# Mutating an antibody Fv against the toxin RelG

A proline, the first of two in a row at the start of a helix, marks this site on the bacterial toxin RelG. Around it lies a mix of hydrophobic and charged side chains.

RelG sequence: MAYKLRFAKSAIKDLTELDPPLVRAILRYLHQHVEMSDNPRVEGKALKGKLAEYWRYRIGDYRVLCVIQDNILTVLVIKAGHRKDIYR

Starting Fv: VH: EVKLVESGGGLVQPGGSLRLACATSGFTIRNYYHSWVRQPPGKALEWLGFILLLPPLSTTEYSASVKGRFTISRDNSQSSLYLQMNTLRAEDSATYYCARLEGVGGRRGDYWGQGTLVTVSA VL: DIVMTQSPSSLAVSAGEKVTMNCKSSQSLDAWEIELPFLAWYQQKPGQSPKLLIYWASIRGSGVPDRFTGSGSGTDFALTISSVQAEDLAVYYCKQFFTPETFGGGTKLEIK

Folding the sequences together gives this model.
């Protein structure tokens, strides 16, 4: 059962502000762990507190915040950025 | 202010080696992508390779035309980048530029050095 | 390697005219389902280093005038200058930035 990867406008904007090889690495990672996997939760972690409904992947110093929508088999990317910037 | 200055160009014989330097100053981003690009006189730009700084990691990639002969490296503490060129050929004669993307927020720009000329001639 | 083909190789227009130049890639430059083309346009004025004009096919770089517009997706891209100015005399290059990166052969723009 494969999940579909989707991107919110905010995530696309975040990606356009990163260096192209980094964007390529992030997209490859997400594709491999979401669409090529049976379980989008094998890697990453659930967040706590105000962000408790979000799932976070880590690529080096970069973070990707998602909402995993099990009812429609979708991982929606909402933010991507450096670990120092992502939670503000 | 971000500045890039290439140096180390000159005349070299075929089969020789040359090391170019790209002195950089002024930080405004946390990670950055640096590339080397060359342009033979009167011809198109040719990408040679990049180094991408993703602390604690860095990654290099090269064009097929220079892979195995050229090496991109950086000085840890000096904010300098290098292009080590070995086994030089006549077709390597060009102006060599270093370049990088820079910007915070909305729009991004790039920065290029003035170029340094390499002539490979018997 | 992805081959980038630019056309025309050169053209001349009068100041104030609209110009469109084309860039075609041998493979799609769209990244995985998000229609974010890995394509940039560069301007190189005589005797100068190149300068980024457009990245991600359509986003203007810092300080780039509004008369420059990038468009296209997949394998077909265009750079349009809506009202050419004298200072736009340059060679324009497209570049794809998958790895290895490759430039097109350039389009030389002259002002009559």
């Amino acid at each position: 059962m494969a999940y579909k990867l989707r991107f919110a406008k905010s995530a696309i904007k975040d990606l356009t502000e990163l260096d192209p090889p980094l964007v390529r690495a992030i997209l490859r990672y997400l594709h491999q762990h979401v669409e090529m996997s049976d379980n989008p939760r094998v890697e990453g972690k659930a967040l706590k507190g105000k962000l408790a409904e979000y799932w976070r992947y880590r690529i080096g110093d970069y973070r990707v915040l998602c909402v995993i929508q099990d009812n429609i088999l979708t991982v929606l990317v909402i933010k991507a950025g450096h670990r120092k910037d992502i939670y503000r | 202010e971000v500045k890039l200055v290439e140096s180390g160009g000159g005349l070299v014989q075929p089969g020789g080696s040359l090391r170019l330097a790209c002195a950089t100053s002024g930080f405004t981003i946390r990670n950055y992508y640096h590339s080397w690009v060359r342009q033979p006189p009167g011809k198109a730009l040719e990408w040679l390779g990049f180094i991408l700084l993703l602390p604690p990691l860095s990654t290099t990639e090269y064009s097929a035309s220079v892979k195995g002969r050229f090496t991109i490296s950086r000085d840890n503490s000096q904010s300098s980048l290098y292009l080590q060129m070995n086994t030089l050929r006549a077709e390597d004669s060009a102006t060599y530029y270093c370049a990088r993307l820079e910007g915070v927020g909305g729009r991004r720009g790039d920065y290029w050095g003035q170029g340094t000329l390499v002539t490979v001639s018997a | 390697d992805i081959v980038m083909t630019q056309s025309p190789s050169s053209l001349a227009v009068s100041a104030g005219e609209k110009v469109t130049m084309n860039c075609k890639s041998s493979q799609s430059l769209d990244a995985w389902e998000i229609e974010l083309p890995f394509l940039a346009w560069y301007q190189q004025k005589p005797g100068q280093s190149p300068k980024l004009l457009i990245y991600w096919a359509s986003i203007r770089g810092s300080g780039v005038p509004d008369r420059f517009t990038g468009s296209g997706s997949g394998t077909d891209f265009a750079l349009t200058i809506s009202s050419v100015q004298a200072e736009d005399l340059a060679v324009y290059y497209c570049k794809q930035f998958f790895t290895p990166e490759t430039f097109g052969g350039g389009t030389k723009l002259e002002i009559k």

All structures and binding outcomes here are predicted by computation, not measured in experiments. Antibody residues are marked HC (heavy chain) or LC (light chain) and numbered sequentially along each chain, not by an antibody scheme. Each variant is made from the working design, the best so far, and compared with it.

## HC L to V at position 52

HC L52, in CDR-H2, rests against RelG P21. What does a shorter hydrophobic side chain do here?

Computed binding stays about level, and the mutation is not kept. Valine still reaches P21, which may be why the shortening matters little. Elsewhere, HC R30 loses its salt bridge to RelG D85.

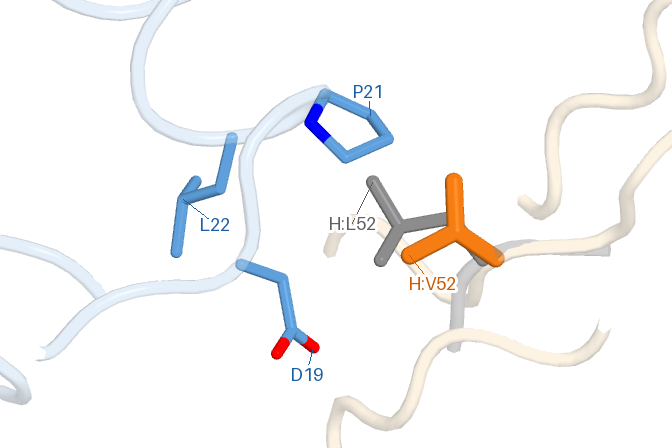
HC L to V at position 52, with the old side chain in gray, the new one in orange and RelG D19, P21 and L22 in blue. Only one of the repeated predictions is pictured each time, with dashes for its possible hydrogen bonds; a bond that most other predictions lack is treated as absent in the text.

## HC L to W at position 54 and R to Q at position 108

HC L54 in CDR-H2 touches RelG L22 and Y62. HC R108 in CDR-H3 lies against RelG E17 and hydrogen-bonds to its backbone. How does changing both play out?

There is little change in computed binding, so neither mutation stays. Tryptophan keeps leucine's contacts and adds RelG I59, while glutamine has no lasting contact. A gain and a loss may cancel, or both may be minor.

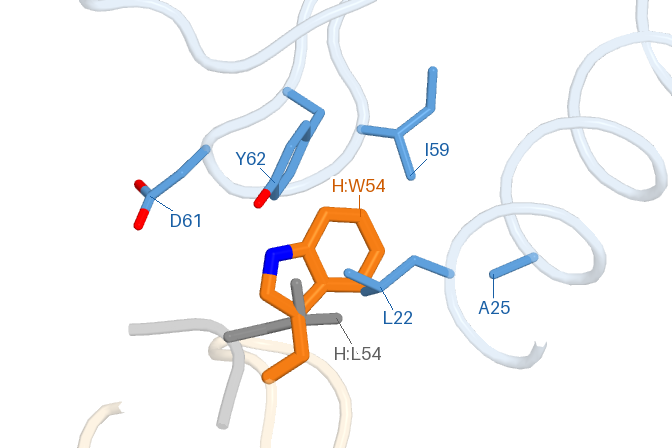
HC L to W at position 54, with RelG L22, A25, I59, D61 and Y62.

## LC W to T at position 56

LC W56 in CDR-L2 covers RelG T16, P20 and V23 and hydrogen-bonds to the T16 backbone. What happens with a small, polar threonine?

Computed binding goes down sharply, and tryptophan stays. The Fv can no longer be placed reliably on RelG, so there are no new contacts to read. Threonine is probably too short to span this patch.

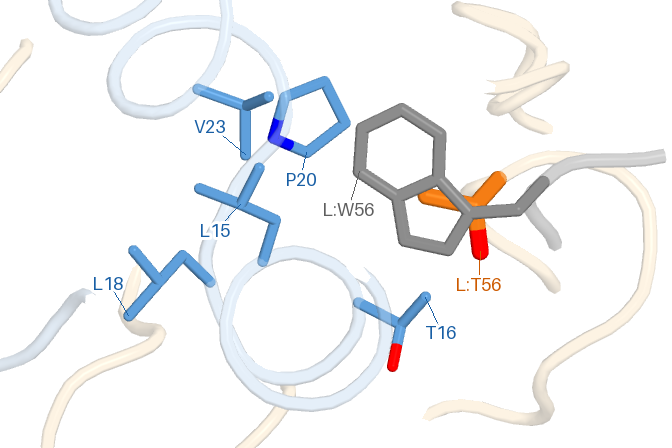
LC W to T at position 56, with RelG L15, T16, L18, P20 and V23.

## HC L to H at position 52

HC L52 offers RelG P21 a purely nonpolar surface. How does the polar ring of histidine compare?

The variant leaves computed binding about where it was and is set aside. Histidine gives up P21 and only grazes RelG D19, while LC F98 gains contact with RelG R24. Leucine's contact seems dispensable, though shifts elsewhere may compensate.

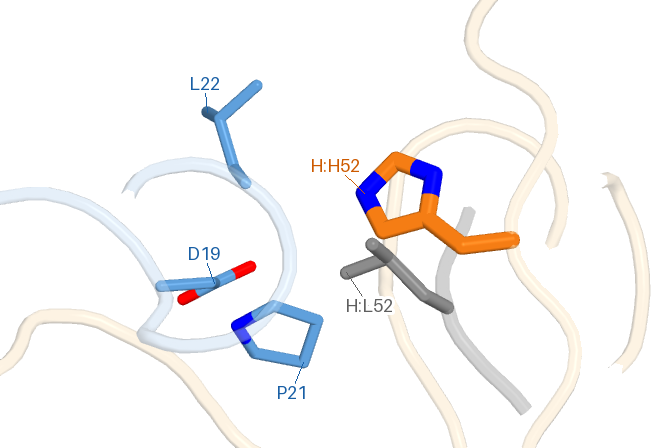
HC L to H at position 52, with RelG D19, P21 and L22.

## LC F to E at position 38

LC F38 in CDR-L1 sits against RelG V23, R24 and L27. What comes of placing a negative charge near that arginine?

Computed binding goes down, and the working design keeps phenylalanine. Glutamate does form a salt bridge with R24, but loses the packing on V23 and L27. The charge pair apparently cannot repay the lost hydrophobic contact.

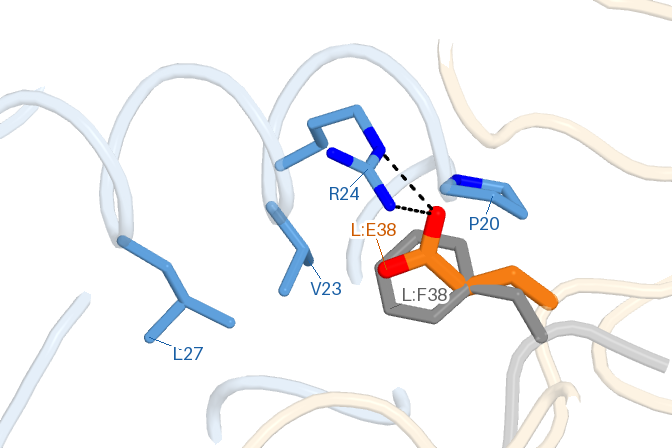
LC F to E at position 38, with RelG P20, V23, R24 and L27.

## LC W to Q at position 56

LC W56 combines a hydrogen bond to the RelG T16 backbone with packing on T16, P20 and V23. How does glutamine, a hydrogen-bond donor longer than threonine, fare?

Computed binding goes down a long way, and the mutation is dropped. No dependable bound arrangement emerges. Together with the threonine result, this suggests that a polar group cannot stand in for the broad indole ring.

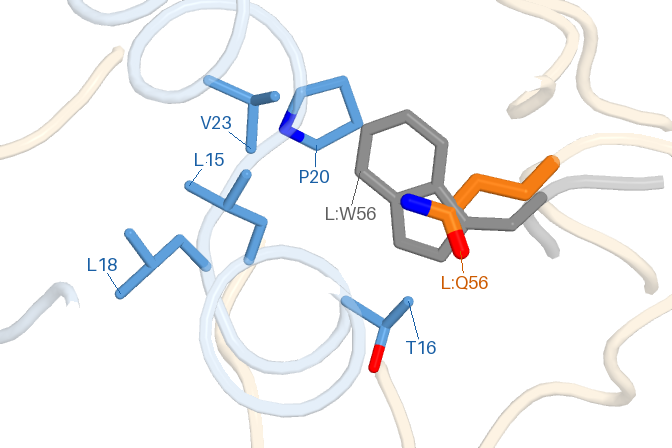
LC W to Q at position 56, with RelG L15, T16, L18, P20 and V23.

## HC L to D at position 52 and LC F to G at position 38

HC L52 meets RelG P21, and LC F38 meets RelG V23, R24 and L27. What if the first becomes acidic and the second has no side chain?

Computed binding goes down steeply, and both mutations are discarded. The modelled complex is too uncertain to show contacts. Losing the LC F38 ring is a plausible cause, given the glutamate variant, but aspartate is not tested alone and may contribute.

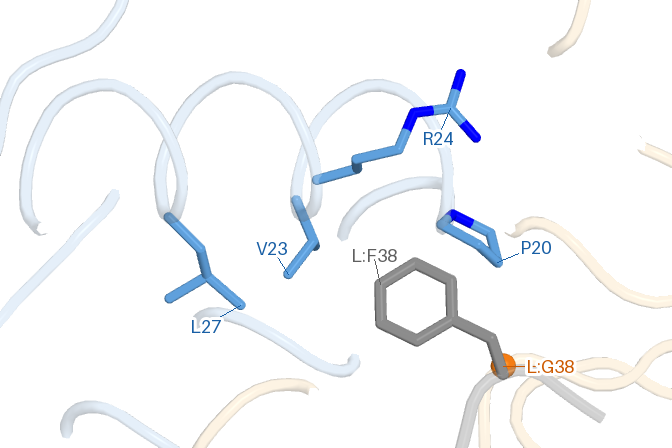
LC F to G at position 38, with RelG P20, V23, R24 and L27.

## HC G to N at position 105

HC G105 in CDR-H3 has no consistent contact with RelG. Does adding a side chain make a difference?

Computed binding is essentially unchanged, and glycine remains. Asparagine finds no stable partner on RelG either, which probably explains the result.

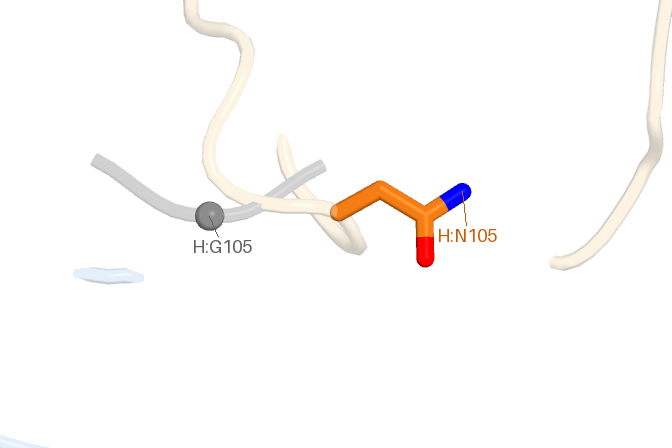
HC G to N at position 105, with the old binder laid onto the new pose and no RelG residue near enough to draw.

## LC F to K at position 38 and F to N at position 97

LC F38 leans on RelG V23, R24 and L27, and LC F97 in CDR-L3 on RelG P20. What follows when both rings become polar side chains?

With this pair, computed binding goes down by a large margin, and neither is adopted. The prediction settles on no trustworthy placement. Lost aromatic packing is a likely reason, and lysine may also repel R24, but the two effects cannot be separated.

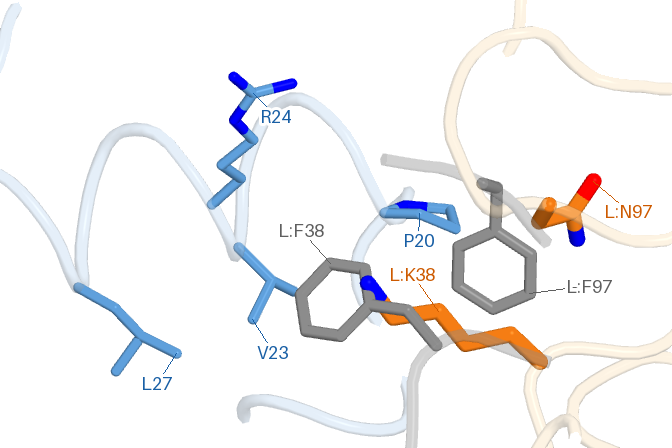
LC F to K at position 38 and F to N at position 97, with RelG P20, V23, R24 and L27.

## LC E to Y at position 101

LC E101 in CDR-L3 makes no persistent contact with RelG. What does a neutral aromatic ring do in its place?

Computed binding goes up, and this variant becomes the working design. Tyrosine only brushes RelG P20 and P21, but HC Y33 now meets P20 and HC L57 meets RelG L22. Meanwhile, HC R30 loses RelG H82 and D85, and LC W56 loses P20. Tyrosine's light touch hardly explains the gain, which may come from removing a charge near the prolines or from a shift in how the Fv sits.

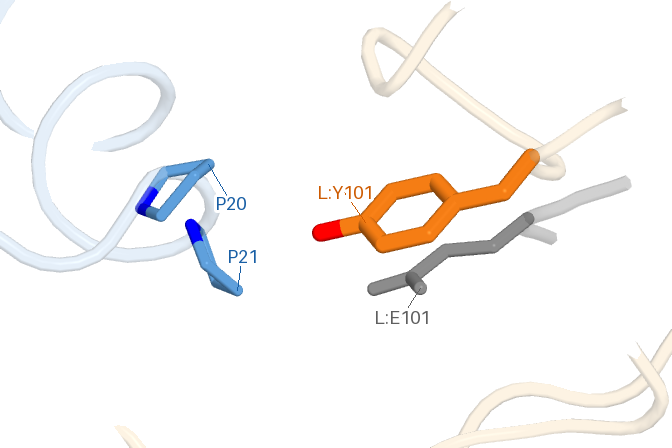
LC E to Y at position 101, with RelG P20 and P21.

## LC F to H at position 38 and Y to F at position 101

In the working design, LC F38 contacts RelG R24 and L27, and LC Y101 skims RelG P20 and P21. What is the effect of swapping each ring for another?

Computed binding goes down, so both positions stay as they were. Histidine makes only faint contact with RelG V23, and the new phenylalanine has no regular partner. Weaker packing at LC position 38 would fit earlier variants, although the missing tyrosine hydroxyl could also matter.

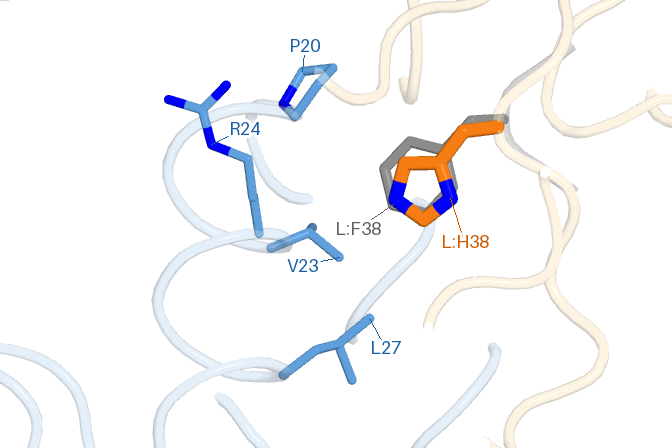
LC F to H at position 38, with RelG P20, V23, R24 and L27.

## LC E to K at position 33

LC E33 in CDR-L1 lies close to another negative charge, RelG E35. What does reversing the antibody's charge do?

Computed binding holds roughly steady, and the mutation is not carried forward. The like-charge pairing is gone, but lysine forms no lasting contact. Water may screen these charges enough that they count for little.

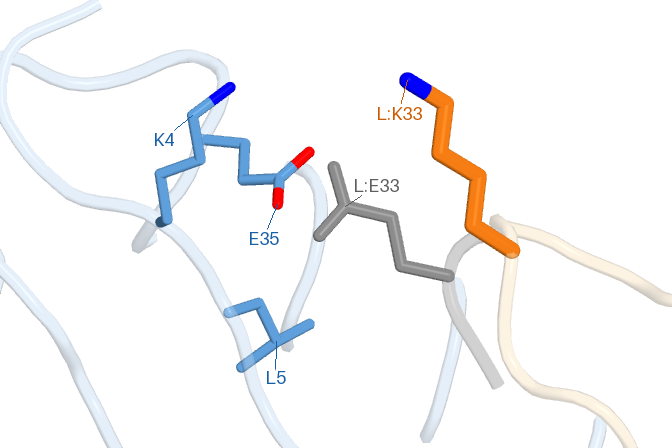
LC E to K at position 33, with RelG K4, L5 and E35.

## HC E to W at position 102 and LC F to Y at position 97

HC E102 in CDR-H3 and LC F97 both touch RelG P20. How does the interface respond to larger side chains at both?

Computed binding goes up, and both mutations enter the working design. Each new ring lies against P20, LC W56 regains that proline, and HC P56 picks up RelG Y62. Aromatic faces pair well with proline rings, so better enclosure of P20 is a reasonable explanation, though neither mutation can be credited alone.

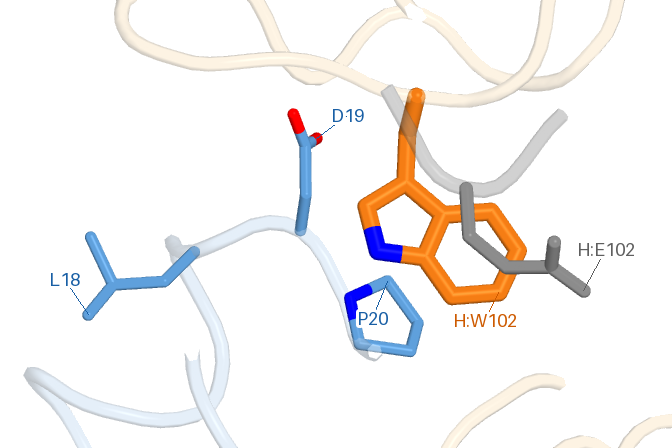
HC E to W at position 102, with RelG L18, D19 and P20.

## HC V to R at position 104

HC V104 in CDR-H3 just reaches RelG D19. What happens with a long, positively charged side chain?

Computed binding goes up, and arginine joins the working design. It forms a salt bridge and a backbone hydrogen bond with D19, hydrogen-bonds to RelG Y62, and lies along RelG L18, D19 and L22. LC L36 also gains RelG I12. Closer engagement of the D19 loop probably accounts for the improvement.

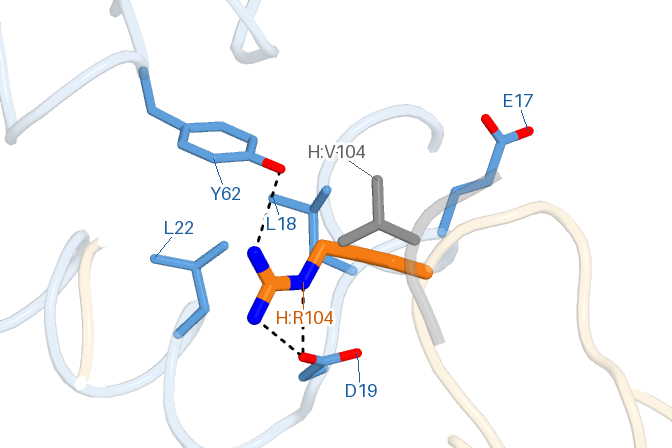
HC V to R at position 104, with RelG E17, L18, D19, L22 and Y62.

## HC R to G at position 104 and LC W to Y at position 32

HC R104 engages RelG L18, D19, L22 and Y62, while LC W32 in CDR-L1 rests on RelG L27, R28 and H31. What results from making both smaller?

Computed binding stays about the same, and the working design is unchanged. Tyrosine preserves tryptophan's contacts, while glycine retains only the backbone hydrogen bond to D19. That bond, which valine lacked, may matter more than arginine's charge. Alternatively, tyrosine may offset a loss from glycine.

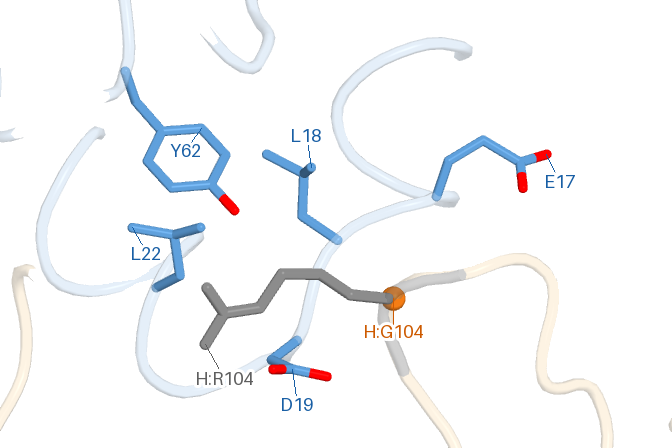
HC R to G at position 104, with RelG E17, L18, D19, L22 and Y62.

## The resulting design

The best design overall carries LC E to Y at position 101, LC F to Y at position 97, HC E to W at position 102 and HC V to R at position 104. Relative to the start, computed binding goes up greatly, and the interface is predicted with confidence.

Final Fv: VH: EVKLVESGGGLVQPGGSLRLACATSGFTIRNYYHSWVRQPPGKALEWLGFILLLPPLSTTEYSASVKGRFTISRDNSQSSLYLQMNTLRAEDSATYYCARLWGRGGRRGDYWGQGTLVTVSA VL: DIVMTQSPSSLAVSAGEKVTMNCKSSQSLDAWEIELPFLAWYQQKPGQSPKLLIYWASIRGSGVPDRFTGSGSGTDFALTISSVQAEDLAVYYCKQYFTPYTFGGGTKLEIK

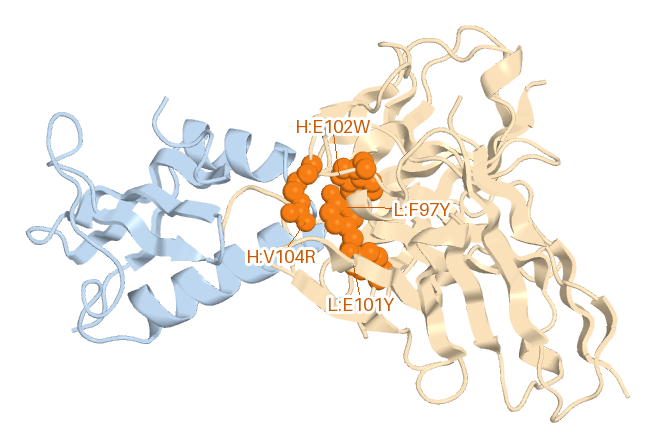
The whole final complex, with RelG in pale blue, the Fv in pale orange and side chains that differ from the start as orange spheres.

## What RelG wants from a binder

The predictions favor aromatic side chains around RelG P20, supplied here by LC W56, LC Y97, HC Y33 and HC W102. The evidence is clearest for LC W56, which also reaches RelG V23 and the T16 backbone. Nearby, at LC position 101, tyrosine is preferred to glutamate.

They also favor a hydrophobic ring at LC position 38, against RelG V23, R24 and L27. At HC position 104, arginine is preferred to valine, possibly as much for the backbone hydrogen bond to RelG D19 as for the salt bridge.

Modelled binding tolerates valine or histidine at HC position 52, asparagine at HC position 105 and lysine at LC position 33, with no clear benefit. The changes to avoid are small or polar replacements for LC W56 and LC F38: every variant containing one lowers computed binding, even when it gains a salt bridge.